# A minibinder interface on dihydrolipoamide dehydrogenase

A phenylalanine on one β-strand is the landmark of this site on dihydrolipoamide dehydrogenase from Flavobacteriaceae. The starting design, a 73-residue minibinder, pairs a strand of its own with that strand and gathers side chains around the aromatic ring.

Target sequence: MKKIFTLLFASTFLFASCSDDGEVGPQGPPGEDGLGAIPAIFEVESDFVYDSGADYWTTDLITFENFTNFETYETDVVLVYRLDAVGEYNDGPVDEWSLLPQNFFTTEGTIQYVFNHTFVDAEIFIDGNYTLNNLDPGFTDGQIFRIVIIPGDVYSSSNFDENNLGSVMKEFNLNVSDIKMAN

Starting binder sequence: QRKFAGFDDQKASFDPDTNLLTITLTKDGKETTYIVDVLENGTPLDDDTYRVIVEDEDGNKFTFIVNLAALTV

All structures here are computer models, and every effect on binding is predicted from them rather than measured.

The phenylalanine is target F105. Binder residues 63 and 65 make the strand pairing with target N103 and F105. Elsewhere, binder L45 and R51 meet an acidic patch formed by target D84 and E96, and the binder's N-terminal loop lies against target Q112. Substitutions always refer to the binder. Each mutant is built on, and compared with, the best design so far, called the working design.

## The N-terminal loop and the acidic patch

In F4N+Q10Y, the residues replaced are F4, which rests on target Q112, and Q10, which lies against target F105 and T110. Scoring the pair suggests poorer binding, and the starting design is kept. The mutant cannot be placed reliably on the target, so its contacts are unknown. Losing a nonpolar ring at position 4 or adding a bulky one at position 10 could be responsible.

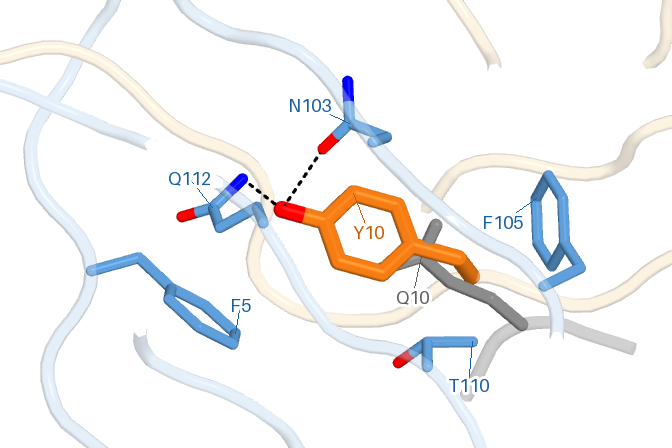
Q10Y beside target N103, F105, T110 and Q112, with the old side chain in gray, the new one in orange and target residues in blue. These views use one predicted model apiece and draw its polar contacts as dashes; the text goes by what most predictions agree on, which may be fewer bonds.

F4H+R51H again changes the ring on target Q112, and also replaces an arginine that forms salt bridges with target D84 and E96 and a hydrogen bond with S98. This variant shows weaker predicted binding and is set aside. Its position on the target is also uncertain. Histidine is more polar than phenylalanine and, unlike arginine, is short and mostly uncharged, so either site may suffer.

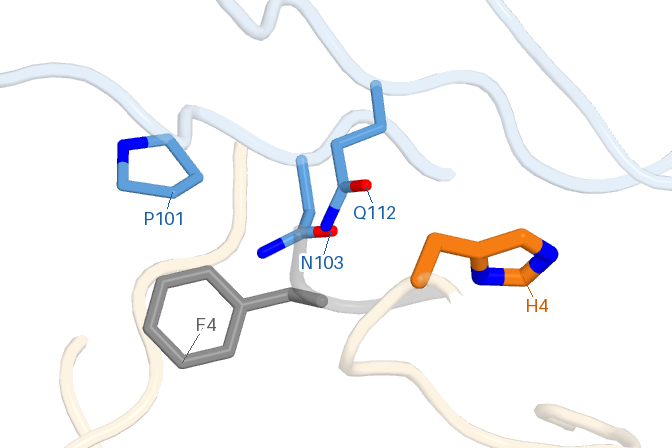
F4H, overlaid on the earlier design's pose, with target P101, N103 and Q112.

L45Y+T63S alters a leucine lying against target D84 and E96 and a threonine whose backbone pairs with target N103. Against the working design, the computed outcome is flat, and neither substitution is kept. Y45 hydrogen-bonds to target D84, but S63 only grazes the target strand. The binder also shifts, bringing its R2 to target N116. The new polar contacts may roughly offset the lost strand pairing.

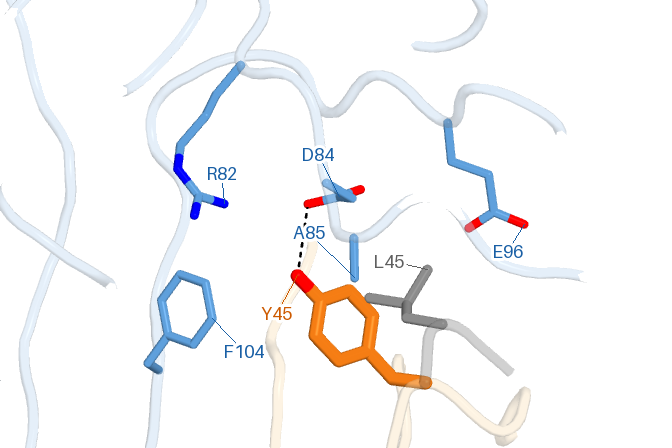
L45Y with target R82, D84, A85 and E96.

R51K+I65T exchanges the cation at target D84 and E96, and puts a hydroxyl where isoleucine touches target Q102 and F104. Our calculations indicate that the pair favors complex formation, and it becomes the working design. In a shifted pose, K51 keeps the salt bridges and the bond to target S98, and adds a hydrogen bond to the backbone of target W97. T65 preserves the strand pairing and hydrogen-bonds to target Q102, while the backbone of binder L45 pairs with target G87. Both substitutions seem to add polar contacts while conserving a useful property, charge or β-branching, but their contributions cannot be separated.

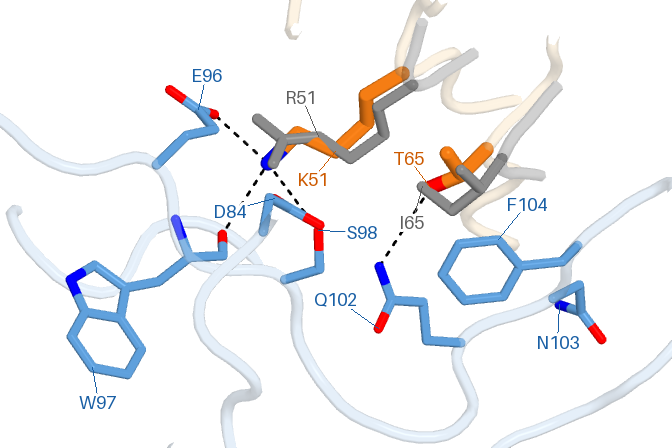
R51K+I65T with target D84, E96, W97, S98, Q102 and F104.

## The first strand and the charged contacts

Q10M acts alone on the glutamine that contacts target F105 and T110. Scoring suggests better binding, and the substitution is carried forward. M10 lies against target N103 and T110 and makes a backbone hydrogen bond with T110. As the pose adjusts, binder D9 gains a hydrogen bond to target N129. Methionine is unbranched like glutamine but less polar, so it probably fits this surface without the cost of burying an amide.

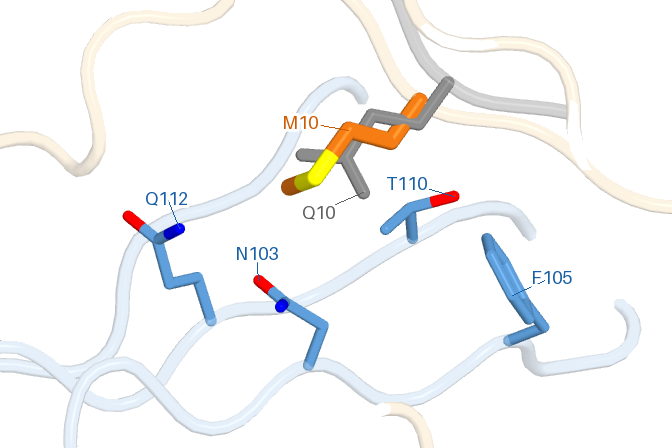
Q10M with target N103, F105, T110 and Q112.

R2H+K51A replaces R2, which in the current pose touches target Y56 and F125 and forms a salt bridge with D127, along with the lysine at the acidic patch. The variant shows poorer modelled binding and is not retained. H2 reaches only target N129, and A51 has no consistent partner. Removing positive charge opposite target carboxylates is the likely cause, although the share of each site is unknown.

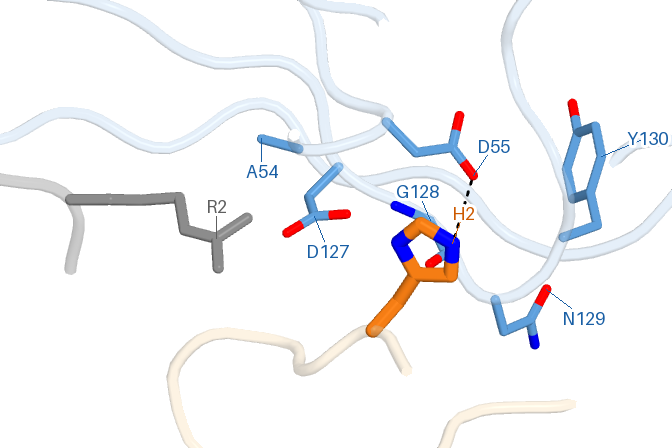
R2H, with the old binder overlaid on the new pose, near target D127, G128, N129 and Y130.

## The paired strand and its surroundings

T63Q+V66E changes the threonine paired with target N103 and a valine that leans on target F105. The computed outcome is level with the working design, which stays in place. Q63 retains part of the backbone bonding to target N103, and E66 still touches F105, while binder K61 loses target N163. The methylene groups of glutamate may stand in for valine against the ring.

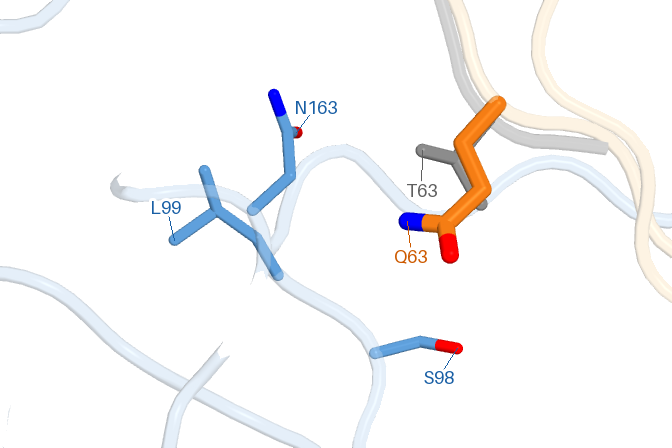
T63Q, with the old binder overlaid on the new pose, near target S98, L99 and N163.

K51Y+F64W replaces the lysine bridging target D84 and E96 and enlarges the ring that sits on target N103 and F105. Our calculations indicate that this strongly disfavors complex formation, and the mutant is dropped. Y51 hydrogen-bonds to target D84 but cannot form salt bridges. W64 keeps the same partners, yet the binder moves, and backbone pairing is lost between its L45 and target G87 and between its T63 and target N103. Lost charge would fit the earlier histidine and alanine mutants at position 51, and the bulk of tryptophan may add to the penalty.

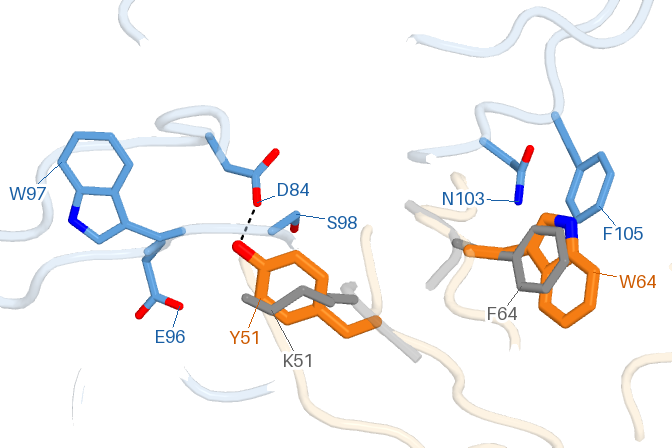
K51Y+F64W with target D84, E96, S98, N103 and F105.

In D9H+D46W, the first aspartate hydrogen-bonds to target N129 and the second only brushes target G87. Scoring suggests much poorer binding, so both aspartates stay. H9 makes no lasting contact, whereas W46 settles on target D84 and A85. The pose changes, and although binder M10 reaches target F105, binder T65 loses its backbone bond to that residue. The added packing apparently cannot repay the lost hydrogen bonds.

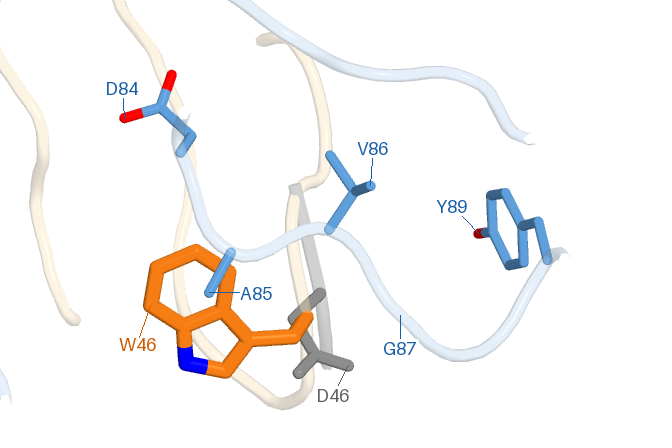
D46W with target D84, A85, V86, G87 and Y89.

I23W+D58W places tryptophan at an isoleucine that contacts target F105 and at a loop position with no regular partner. The variant shows far weaker predicted binding and is discarded. W23 hardly reaches target F105, and W58 remains unengaged. Binder M10 also loses target T110, and binder K51 loses its bonds to target D84 and S98. An indole may be too large for the cluster around target F105, disturbing contacts farther away, though an effect of W58 is not excluded.

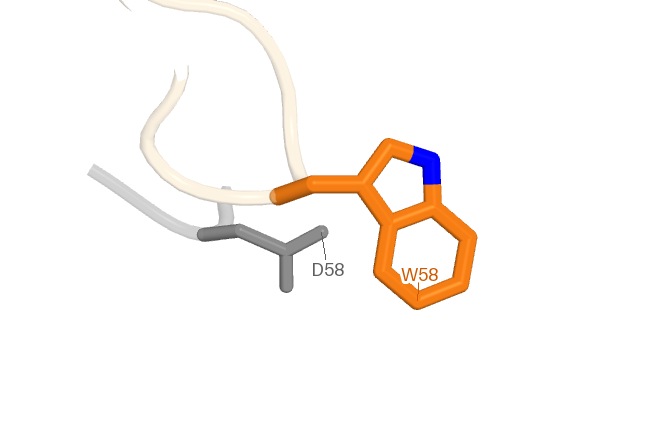
D58W, with no target residue near enough to be drawn.

## The loops and the rim

T72M changes a residue near the binder's C-terminus that has no stable contact with the target. Compared with the working design, computed binding is essentially unchanged, and T72 is kept. M72 likewise finds no partner, which probably explains the result. Binder L71 loses its contact with target F105 at no evident cost.

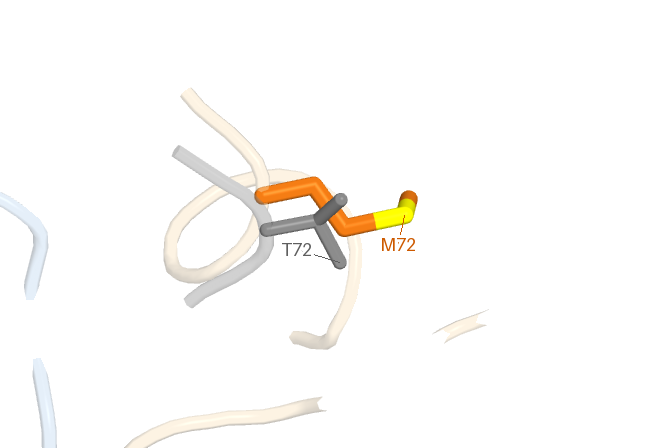
T72M, with no target residue within drawing distance.

A5M+L45F enlarges an alanine that touches target P101 and makes a backbone hydrogen bond with Q112. It also replaces the leucine that lies across target D84, V86 and E96 and pairs with G87. Our calculations indicate that the combination disfavors complex formation, and it is not adopted. M5 reproduces the contacts of alanine, but in the shifted pose F45 retains only target D84. This points tentatively to position 45, where a rigid ring may fit less well than leucine; tyrosine there also gives up target E96.

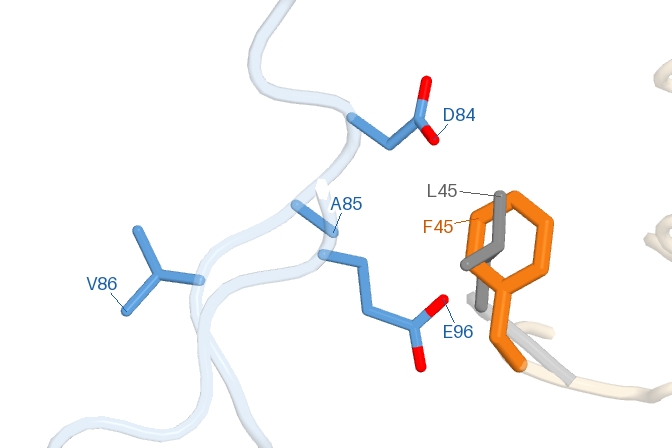
L45F with target D84, A85, V86 and E96.

D58G+A70D removes an aspartate with no steady partner and introduces one where alanine skims target T107. Scoring suggests improved binding, and this becomes the working design. G58 stays unengaged, D70 rests against target T107, and binder D46 closes on target G87. Fuller contact at the rim may help, as may glycine's freedom in a loop, but these small changes explain the gain only in part.

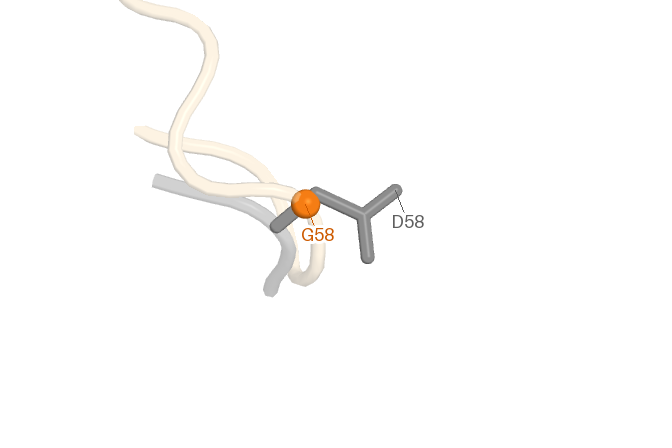
D58G, which has no target residue close enough to show.

## The surface from target N103 to V114

M10S+F64T shortens the methionine on target N103 and T110 and the phenylalanine on target N103 and F105. The variant shows much poorer predicted binding and is rejected. S10 forms hydrogen bonds with target T110 and N129. T64 bonds to the backbone of target N103 and still touches F105. Small polar side chains cover less surface, and their new hydrogen bonds probably do not make up for the nonpolar packing removed.

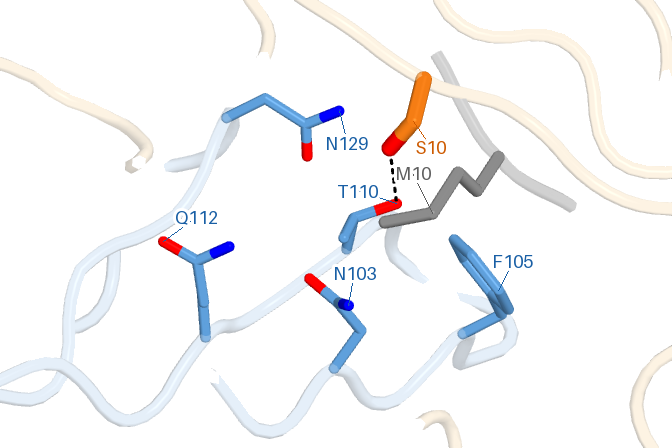
M10S with target N103, F105, T110, Q112 and N129.

A5Y adds a phenol ring at a residue now held by a backbone hydrogen bond to target Q112. The computed outcome is flat, and the working design is unchanged. Y5 keeps that bond and reaches target V114. The position appears to have room for a large side chain, with little reward for the extra contact alone.

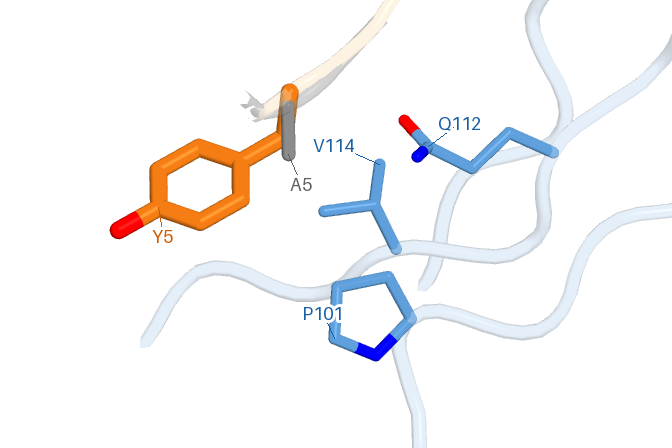
A5Y with target P101, Q112 and V114.

A5Y+L71V combines the same substitution beside target Q112 with a shortening of the leucine that touches target F105. Our calculations indicate that the pair favors complex formation, and both are carried forward. Y5 again contacts target Q112 and V114, V71 only just reaches F105, and binder K61 loses target D161 and N163. Since A5Y alone is neutral, the gain seems to need L71V, either by itself or together with the tyrosine. The contacts do not reveal why.

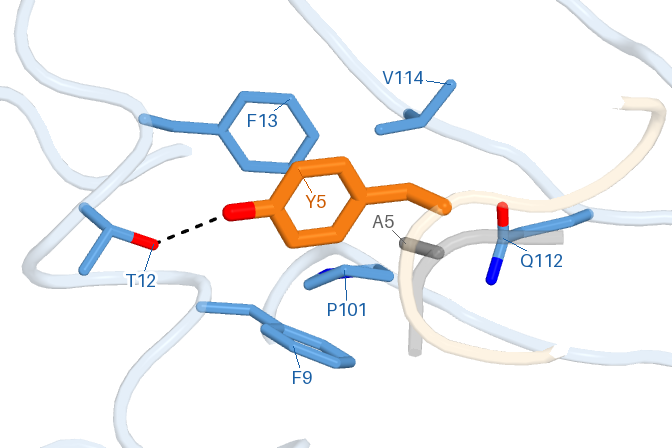
A5Y with target F9, T12, F13, P101, Q112 and V114.

F4L+G58D replaces a ring that now lies among target T110, I111, Q112, G128 and N129, and restores aspartate at the unengaged position 58. Scoring suggests unchanged binding, so the working design stands. L4 keeps all those partners except target I111, D58 has none, and binder K61 regains its salt bridge with target D161. Position 4 may need nonpolar bulk more than aromaticity. The result also hints that A70D matters more than D58G, although opposing effects could cancel here.

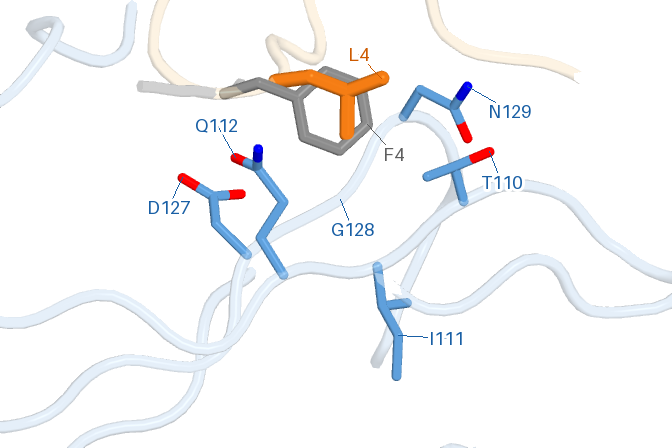
F4L with target T110, I111, Q112, G128 and N129.

## The interface as a whole

The best design is A5Y+Q10M+R51K+D58G+I65T+A70D+L71V. It is predicted to bind far better than the starting design, and its interface is modelled with confidence.

Final binder sequence: QRKFYGFDDMKASFDPDTNLLTITLTKDGKETTYIVDVLENGTPLDDDTYKVIVEDEGGNKFTFTVNLADVTV

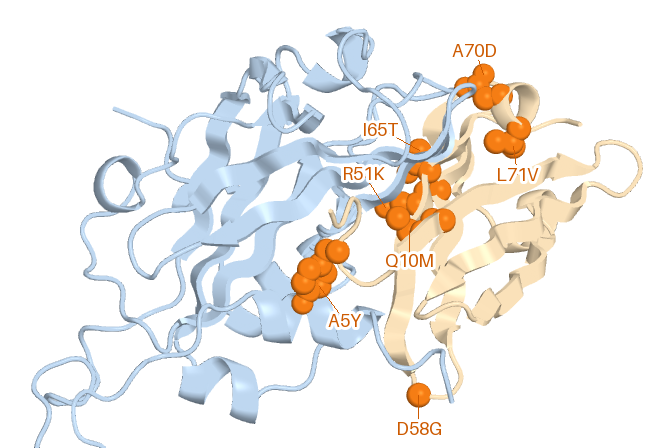
The final complex, with the target in pale blue, the binder in pale orange and side chains that differ from the start as orange spheres.

The predictions favor a binder whose backbone pairs with target N103 and F105 through positions 63 and 65, with threonine suiting both. Around this strand they favor nonpolar side chains: A12, I23, F64 and V66 against target F105, a flexible methionine at position 10 against target N103 and T110, and phenylalanine or leucine at position 4. Of the retained substitutions, only Q10M improves predicted binding in a mutant of its own.

At target D84 and E96, the models prefer a positive charge at binder position 51, lysine in the best design, beside a leucine at 45 whose backbone pairs with target G87. Binder D9 and D70 supply rim contacts with target N129 and T107, while positions 5, 66 and 72 appear tolerant.

The predictions weigh against removing the charge at 51, placing polar residues at 4, shrinking 10 and 64 together, and introducing tryptophan at 23, 46 or 64, although each of these warnings rests on paired substitutions. Overall, they favor added contacts that leave the backbone pairing and the salt bridges at the acidic patch intact.